# Reading a Lysine-Rich Site: A Nanobody Against Acylphosphatase

The target is acylphosphatase, a small enzyme that hydrolyses acylphosphates. The site poses a mixed chemical problem. A helix offers several lysines, whose long, positively charged side chains call for negative partners. Beside it, strands and a neighbouring helix face expose greasy residues that want to be covered by other greasy groups. A binder must serve both surfaces without placing a charge where grease is needed, or grease where a charge is needed.

The binder is a nanobody, a single antibody domain that makes contact mainly through three variable loops, CDR1 to CDR3. Structures and outcomes alike came from computation: which way each edit shifted binding was a prediction, and no experiment has checked it. Numbering runs sequentially along each chain shown.

Target sequence: MLLIINRLTYQQKTSTMKRLHIYVSGIVQGVFFRQSTLTKAKEFGIYGWVKNLRDGGVEIVCEGDEESLKKMAIWCKKGPDGAFVSGIDVQWEDFKNEFKKFQINY

Starting binder sequence: EVKLVESGGGLVQPGGSLRLSCAASGSISRILAAGWYRQTPGKQRDLVADIFDDGQTKYGDSVKGRFTISRDNTKNTVYLQMNSLKPEDTAVYYCYGIAKDFVTYWGQGTQVTVSS

Modelled complex:
């Protein structure tokens, strides 16, 4: 019983790899949003990218365990100290195992 | 099953004060972010204020210094203290909450009217 519980818990944790696509709007450019997102992604252990959009928003795509991705999404609603996130759109997508690091795209 | 219920709206004279409340009813996981948007007819919803589970707050420029958002975690209730009210604060005020599973809940809205 104990061995089975430990194996199931470990396998369930690794099998919850997901993909998240996030758009944020508001006062989100020129406030270190991308750099702060990179720092948070390293903290949460998730991979992907972040970039500024021409409409003034920020786009994030990331992959990792579901709990860590949820932490990233809530952090994106907050943003760094200078940000004011007036809108956030969060879309779950199929995991693709696409990324080996988290990076800022231009 | 889970509802956000706003209260405290109404009619008030310019310069007056109101306190809005937003209470969660039903079984809900911990609220990670909450706040208020407002909407006037024919306009987009504007973010008024946010409060986060670490206690940080953020305010829209038009309400900074006049409005204060706060939270009572033991009651799952968020408050908006609105002071020095102006006619341009007239709107329907909607509360929102983001739960631990990143599910977003909205209230039905409460009317605030600032008129002499």
């Amino acid at each position: 019983m104990l061995l089975i519980i430990n194996r199931l818990t470990y396998q369930q944790k690794t099998s919850t790899m997901k993909r998240l696509h996030i758009y944020v709007s508001g006062i989100v450019q020129g406030v270190f949003f991308r750099q702060s997102t990179l720092t948070k992604a390293k903290e949460f252990g998730i991979y992907g990218w972040v970039k500024n959009l021409r409409d003034g928003g920020v786009e994030i795509v990331c992959e990792g365990d579901e709990e860590s991705l949820k932490k990233m999404a809530i952090w994106c609603k907050k943003g760094p100290d200078g940000a004011f996130v007036s809108g956030i759109d969060v879309q779950w997508e199929d995991f693709k195992n696409e990324f080996k690091k988290f990076q800022i795209n231009y | 099953e889970v509802k956000l219920v706003e209260s405290g709206g109404g009619l008030v004279q310019p310069g007056g004060s109101l306190r809005l409340s937003c209470a969660a009813s039903g079984s809900i996981s911990r609220i990670l972010a909450a706040g208020w948007y407002r909407q006037t007819p024919g306009k987009q919803r504007d973010l008024v204020a946010d409060i986060f589970d670490d206690g940080q707050t953020k305010y829209g420029d038009s309400v900074k210094g006049r409005f204060t958002i706060s939270r009572d975690n033991t009651k799952n209730t968020v408050y908006l203290q609105m002071n020095s009210l102006k006619p341009e604060d007239t709107a329907v005020y909607y509360c929102y909450g983001i739960a631990k599973d990143f599910v977003t809940y909205w209230g039905q809205g409460t009317q605030v009217t600032v008129s002499s």

On the target, Lys70, Lys77 and Lys78 supplied the positive charge, while Ile74, Ile88, Val90 and Trp92 supplied much of the greasy surface. In the starting model, binder Asp50 and Asp54 formed salt bridges with target Lys77 and Lys78. Binder Phe52 lay against the same two lysines, and binder Phe102 covered target Ala73, Ile74 and Val90. Each trial below changed the best design so far.

## Trial 1: Gln56Arg

The edit Gln56Arg, in CDR2, gave a far poorer predicted binder, so the starting design stayed in place. Gln56 had made only slight contact with target Lys78 and Asp81. Arg56 lay more fully against Lys78, but contact is not the same as attraction: a second positive charge beside a lysine probably repelled it.

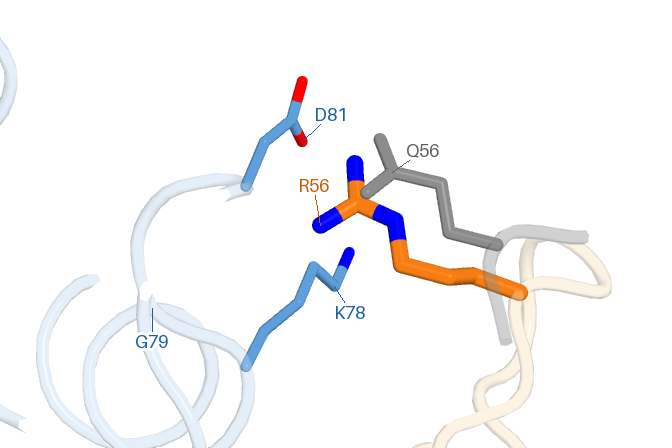
Gln56Arg near target Lys78, Gly79 and Asp81, with the old side chain in gray, the new one in orange and the target in blue. These views use one predicted model apiece and draw its polar contacts as dashes; the text goes by what most predictions agree on, which may be fewer bonds.

## Trial 2: Tyr96Phe

Tyr96Phe, in CDR3, underperformed the best design so far by a wide margin in silico and was dropped. Tyr96 had rested against target Lys77. The edit removed only a hydroxyl group, yet the model no longer placed the binder with confidence. The listed contacts don't explain so large a loss, since phenylalanine could in principle cover a lysine too.

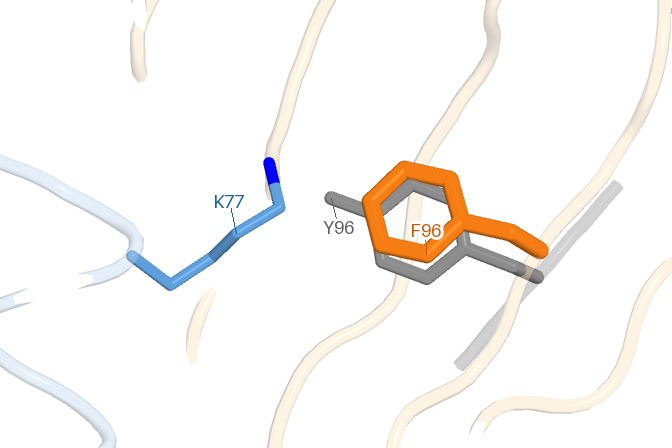
Tyr96Phe beside target Lys77.

## Trial 3: Phe52Tyr/Tyr96Phe/Phe102Tyr

The edits Phe52Tyr, Tyr96Phe and Phe102Tyr together were expected to give a far weaker binder, and the starting design was kept. Phe52 had covered target Lys77 and Lys78, and Phe102 had covered Ala73, Ile74 and Val90; the new model gave no reliable placement for any of the three. Tyr96Phe had already failed alone in prediction, so this trial couldn't show whether the two added hydroxyls did harm.

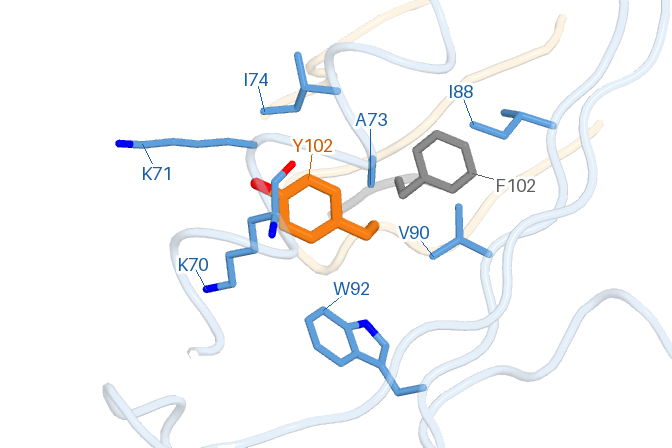
Phe102Tyr near target Lys70, Lys71, Ala73, Ile74, Ile88, Val90 and Trp92.

## Trial 4: Gln56Asp/Tyr59Met/Phe102Met

With Gln56Asp, Tyr59Met and Phe102Met combined, the design was a better predicted binder and became the best design so far. Asp56 formed a salt bridge with target Lys78, where Gln56 had made only slight contact. Position 59, also in CDR2, grazed target Phe84 before and after. In CDR3, Met102 covered Lys70 and Ile74 instead of Ala73, Ile74 and Val90, and the backbone of nearby Lys100 gained a hydrogen bond to Lys70. The new opposite-charge pair may have helped, but the trial didn't separate the three edits.

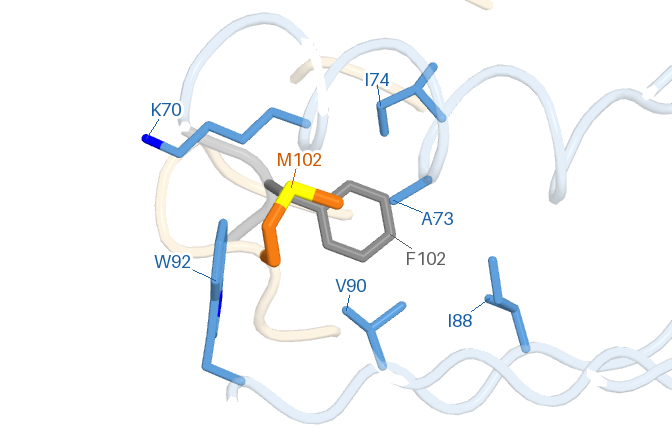
Phe102Met near target Lys70, Ala73, Ile74, Ile88, Val90 and Trp92.

## Trial 5: Lys58Glu

Lys58Glu, in CDR2, was predicted to bind far more weakly, and the design from Trial 4 remained the best. The Lys58 side chain had hydrogen-bonded to the target backbone at Lys78, Pro80 and Ala83. Glu58 kept none of these bonds and only skimmed Lys78. Their loss probably outweighed any benefit from placing a negative charge near a lysine.

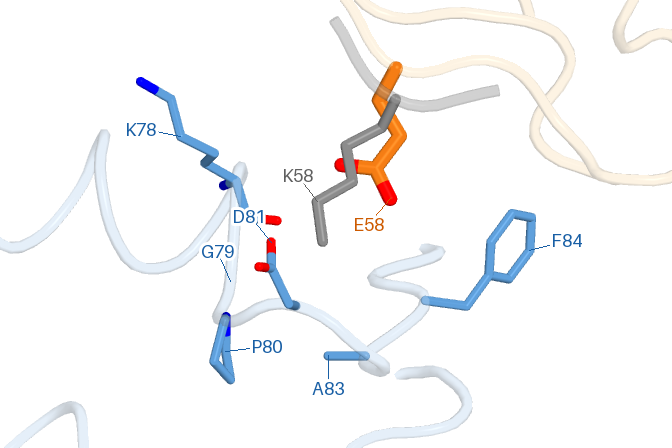
Lys58Glu near target Lys78, Gly79, Pro80, Asp81, Ala83 and Phe84.

## Trial 6: Lys100Asp

Lys100Asp, in CDR3, outperformed the best design so far in silico and was carried forward. The backbone at this position kept its hydrogen bond to target Lys70, and the new Asp100 side chain added a salt bridge to the same lysine. It also came close to target Glu67, a like charge. Replacing a positive group with a negative one beside Lys70 probably brought more attraction than Glu67 took away. Elsewhere, Lys58 lost its bonds to Pro80 and Ala83, while Phe52 reached Ile74 and the Asp101 backbone bonded to Trp92.

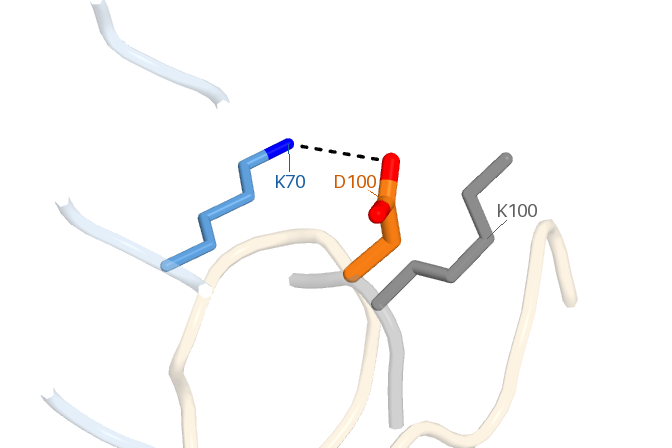
Lys100Asp beside target Lys70.

## Trial 7: Ile98Lys

Ile98Lys, in CDR3, was a far poorer predicted binder, and the Trial 6 design stayed. Ile98 had nestled against target Ile74 and Ile88, a greasy match. With Lys98 the model found no dependable arrangement, plausibly because a charged side chain is poorly suited to a greasy pocket.

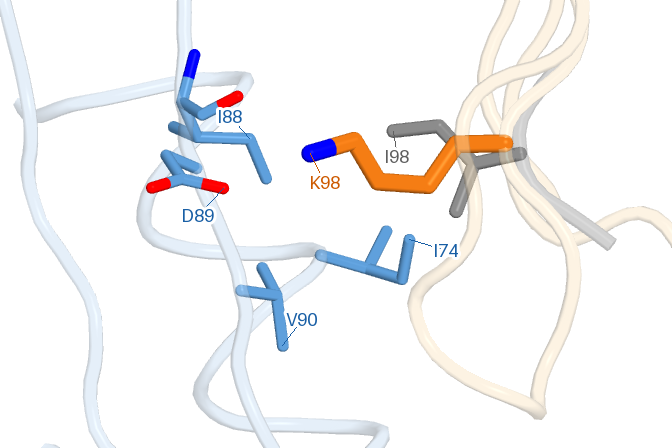
Ile98Lys, laid onto the earlier design's pose, near target Ile74, Ile88, Asp89 and Val90.

## Trial 8: Asp50Tyr

Asp50Tyr, in CDR2, was expected to weaken binding greatly, so it was not kept. Asp50 had held a salt bridge with target Lys77. Tyrosine carries no negative charge to replace it, and the binder's predicted placement became unreliable. Losing that charge pair is the likeliest reason.

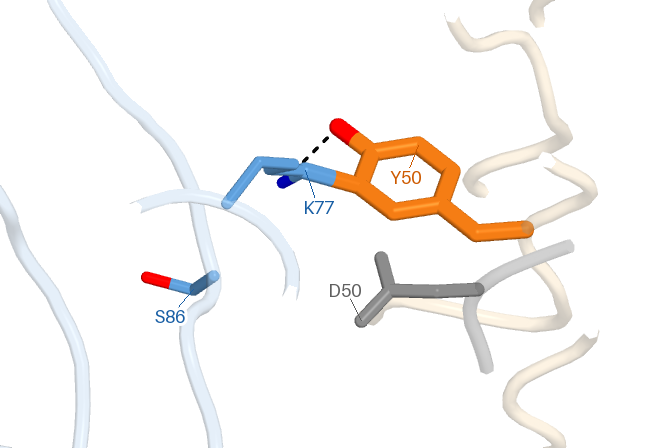
Asp50Tyr near target Lys77 and Ser86.

## Trial 9: Asp50Ile/Phe52Tyr/Ile98Val

Asp50Ile, Phe52Tyr and Ile98Val together underperformed badly in silico, leaving the best design so far unchanged. Before the edits, Asp50 paired with target Lys77, Phe52 covered Ile74, Lys77 and Lys78, and Ile98 met Ile74 and Ile88. Afterwards none of these contacts could be modelled with confidence. The missing charge at position 50 fits the previous trial, but the shares of the other two edits stayed unknown.

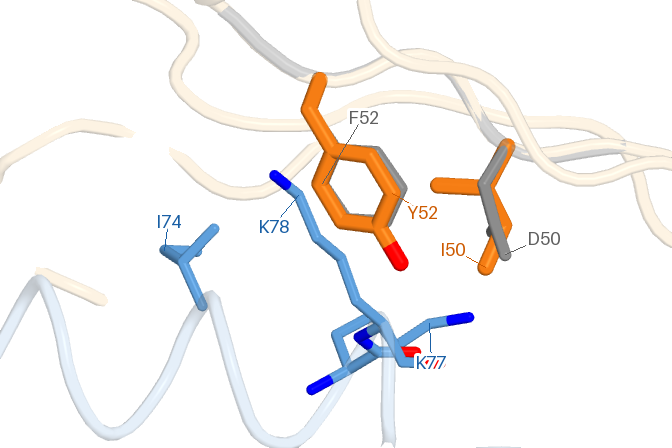
Asp50Ile and Phe52Tyr, laid onto the earlier design's pose, near target Ile74, Lys77 and Lys78.

## Trial 10: Tyr96Trp

Tyr96Trp gave a poorer predicted binder, though the drop was smaller than many before it, and the edit was dropped. Trp96 still lay against target Lys77, and Lys58 even regained a hydrogen bond to the Ala83 backbone. The contacts therefore don't account for the result; the larger ring system may simply have fitted less comfortably.

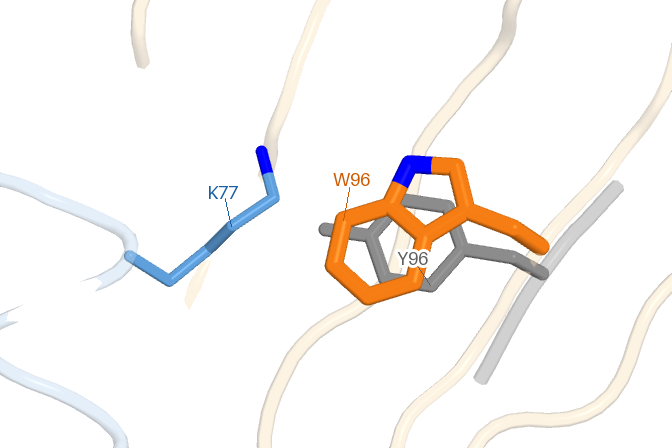
Tyr96Trp beside target Lys77.

## Trial 11: Asp56Gln/Asp100Gln/Met102Ile

Asp56Gln, Asp100Gln and Met102Ile together left predicted binding about level, and the best design so far was retained. The two glutamines gave up salt bridges with target Lys78 and Lys70. Ile102, however, touched Leu20, Lys70, Ala73, Ile74, Val90 and Trp92, where Met102 had met only Lys70, Val90 and Trp92. Wider greasy contact may have offset the lost charge pairs, though the edits were not tested apart.

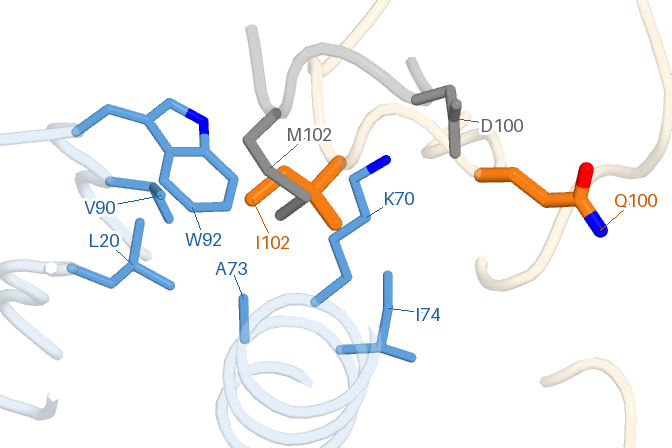
Met102Ile and Asp100Gln near target Leu20, Lys70, Ala73, Ile74, Val90 and Trp92.

## Trial 12: Asp50Met

Asp50Met was predicted to be a far weaker binder and was set aside. Met50 still lay against target Lys77, but the salt bridge was gone. In CDR3, Asp100 also lost its salt bridge with Lys70, and the Asp101 backbone lost its bond to Trp92. As with tyrosine, an uncharged side chain probably could not stand in for aspartate here.

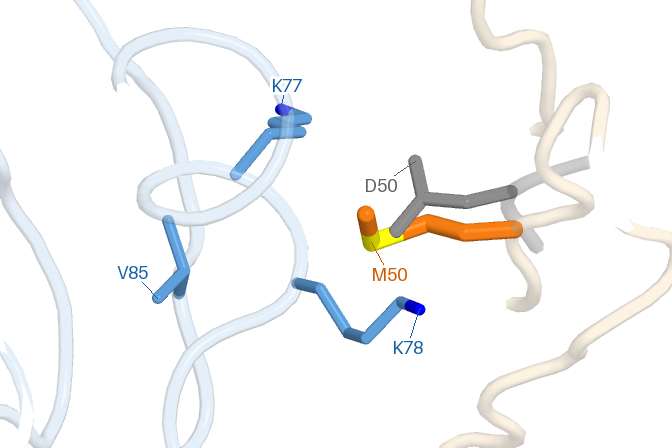
Asp50Met near target Lys77, Lys78 and Val85.

## Trial 13: Ile98Met/Asp101Glu/Met102Leu

Ile98Met, Asp101Glu and Met102Leu, all in CDR3, together performed about as well as the best design so far in silico, so nothing was carried forward. Met98 made only light contact with target Ile74 and Ile88, where Ile98 had fitted closely. The backbone at position 101 kept its bond to Trp92, and Leu102 added Leu20 and Ala73 to the contacts of Met102. A gain at 102 may have balanced a loss at 98, but this trial alone couldn't show it.

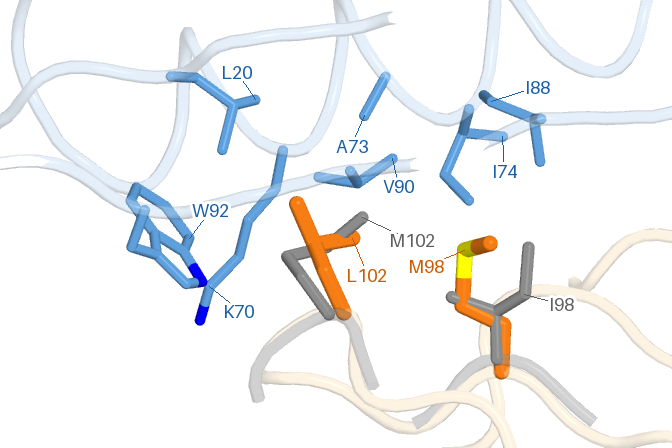
Met102Leu and Ile98Met near target Leu20, Lys70, Ala73, Ile74, Ile88, Val90 and Trp92.

## Trial 14: Phe52Gln

Phe52Gln, in CDR2, was a far poorer predicted binder, and the best design so far held its place. Phe52 had covered target Ile74 and the greasy stretches of Lys77 and Lys78. Glutamine is polar and lacks an aromatic ring, so it probably made a poor cover; the model gave it no trustworthy position.

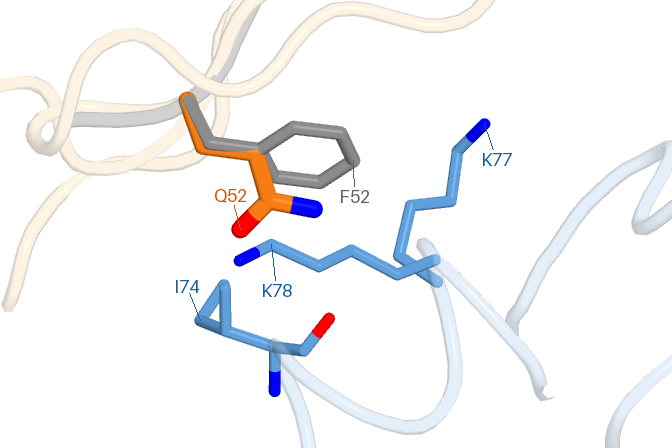
Phe52Gln, laid onto the earlier design's pose, near target Ile74, Lys77 and Lys78.

## Trial 15: Met102Leu

Met102Leu, tested alone, was expected to be a stronger binder and became the best design so far. Leu102 kept the contacts of Met102 with target Lys70, Val90 and Trp92 and added Leu20 and Ala73. A compact, branched greasy side chain probably filled this patch better. The result also suggests that the other two edits of Trial 13, taken together, had cancelled a benefit.

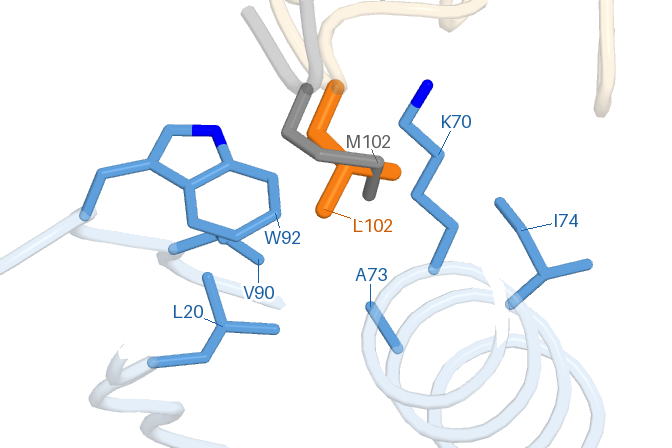
Met102Leu near target Leu20, Lys70, Ala73, Ile74, Val90 and Trp92.

## Trial 16: Asp100Phe

Asp100Phe underperformed in silico, and the Trial 15 design was kept. The backbone at position 100 still bonded to target Lys70, but the salt bridge from the side chain was lost. Phenylalanine has no charge to offer a lysine, which probably explains the drop, even though the nearby like charge of Glu67 no longer mattered.

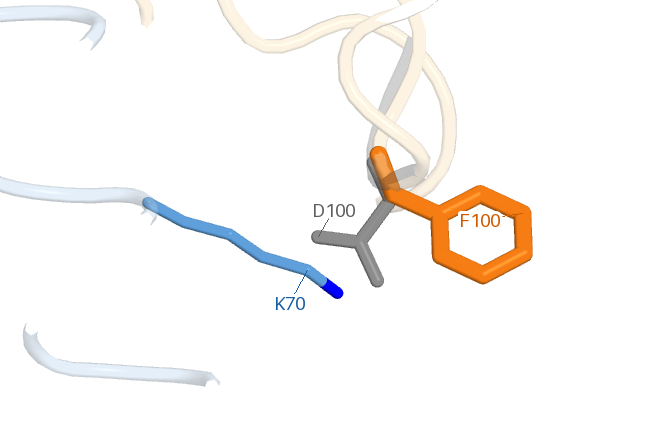
Asp100Phe beside target Lys70.

## Trial 17: Phe52His

Phe52His was predicted to bind far more weakly and was not adopted. His52 still covered target Lys77 and Lys78 but lost Ile74, and Tyr37, in the framework, lost its hydrogen bond to Lys77. Histidine is aromatic but smaller and more polar than phenylalanine, so it was probably a weaker greasy cover.

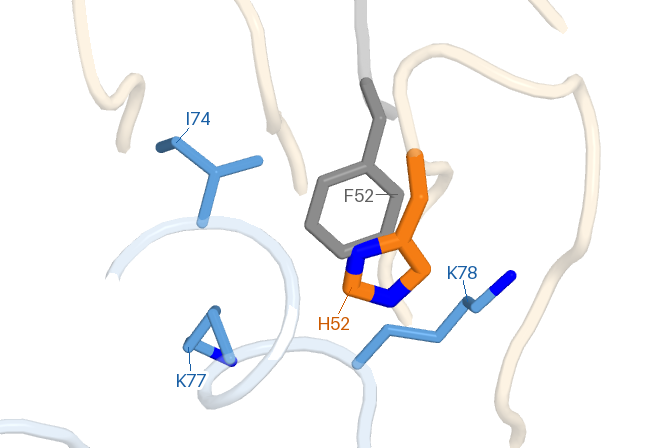
Phe52His near target Ile74, Lys77 and Lys78.

## Trial 18: Leu102Phe

Leu102Phe made a far poorer predicted binder, so the Trial 15 design still stood. Phe102 gained contact with target Ile74 but lost Leu20 and Trp92, and the Asp101 backbone bond to Trp92 disappeared as well. The bulkier, flat ring probably suited this patch less well than leucine.

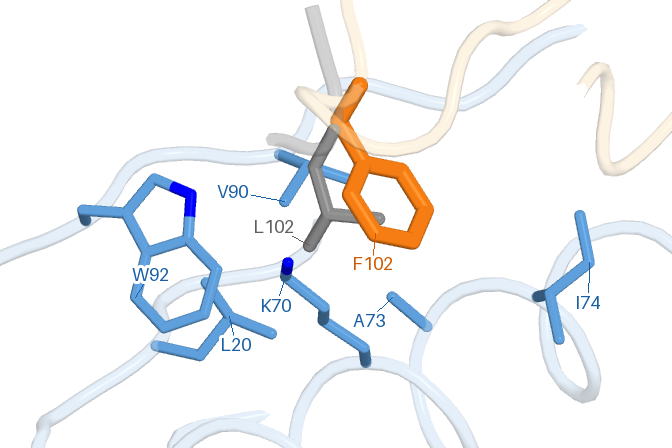
Leu102Phe near target Leu20, Lys70, Ala73, Ile74, Val90 and Trp92.

## The overall best design

The best design overall was the one from Trial 15. It differed from the start by Gln56Asp, Tyr59Met, Lys100Asp and Phe102Leu, and was a far better predicted binder.

Final binder sequence: EVKLVESGGGLVQPGGSLRLSCAASGSISRILAAGWYRQTPGKQRDLVADIFDDGDTKMGDSVKGRFTISRDNTKNTVYLQMNSLKPEDTAVYYCYGIADDLVTYWGQGTQVTVSS

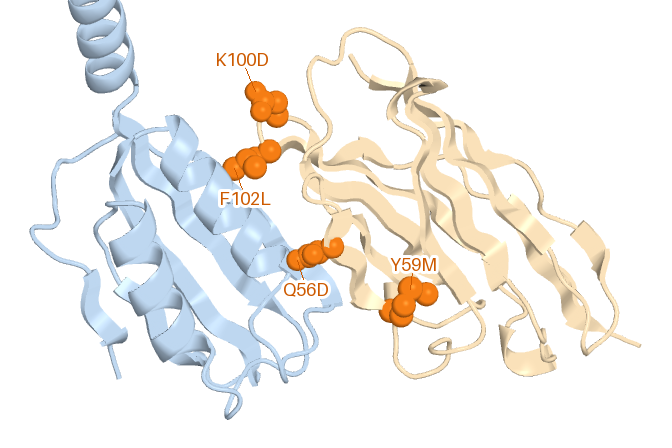
The whole final complex, with the target in pale blue, the binder in pale orange and the side chains that differ from the start as orange spheres.

## What this target wants from a binder

The predictions favored negative charge facing the target's lysines. Asp50, paired with Lys77, looked the least replaceable: tyrosine and methionine each failed there in silico, and isoleucine failed in company. Asp100, paired with Lys70, outdid both lysine and phenylalanine. At position 56, arginine was strongly disfavored; aspartate arrived in a winning group, but its own share is unproven. Glutamine at 56 and 100 was tolerated only alongside Met102Ile, so those two charges may be partly replaceable. Asp54, paired with Lys78, was never varied.

They also favored greasy side chains of the right shape. Phe52 covered Ile74 and the lysine chains, and neither glutamine nor histidine replaced it. Position 98 called for a greasy residue against Ile74, and lysine there was heavily penalized. At 102, leucine did best, ahead of methionine and phenylalanine in direct comparisons.

Two positions resisted change for less similar reasons. Lys58 was favored for its hydrogen bonds to the target backbone, despite its positive charge. Tyr96 was preferred over phenylalanine and tryptophan, though the contacts don't say why. The effect of Tyr59Met was never isolated.

The broader lesson is to match each patch separately: aspartate toward the lysines, compact greasy groups toward the strands, and no added positive charge beside Lys78 or Lys70. More contact alone was not a reliable guide.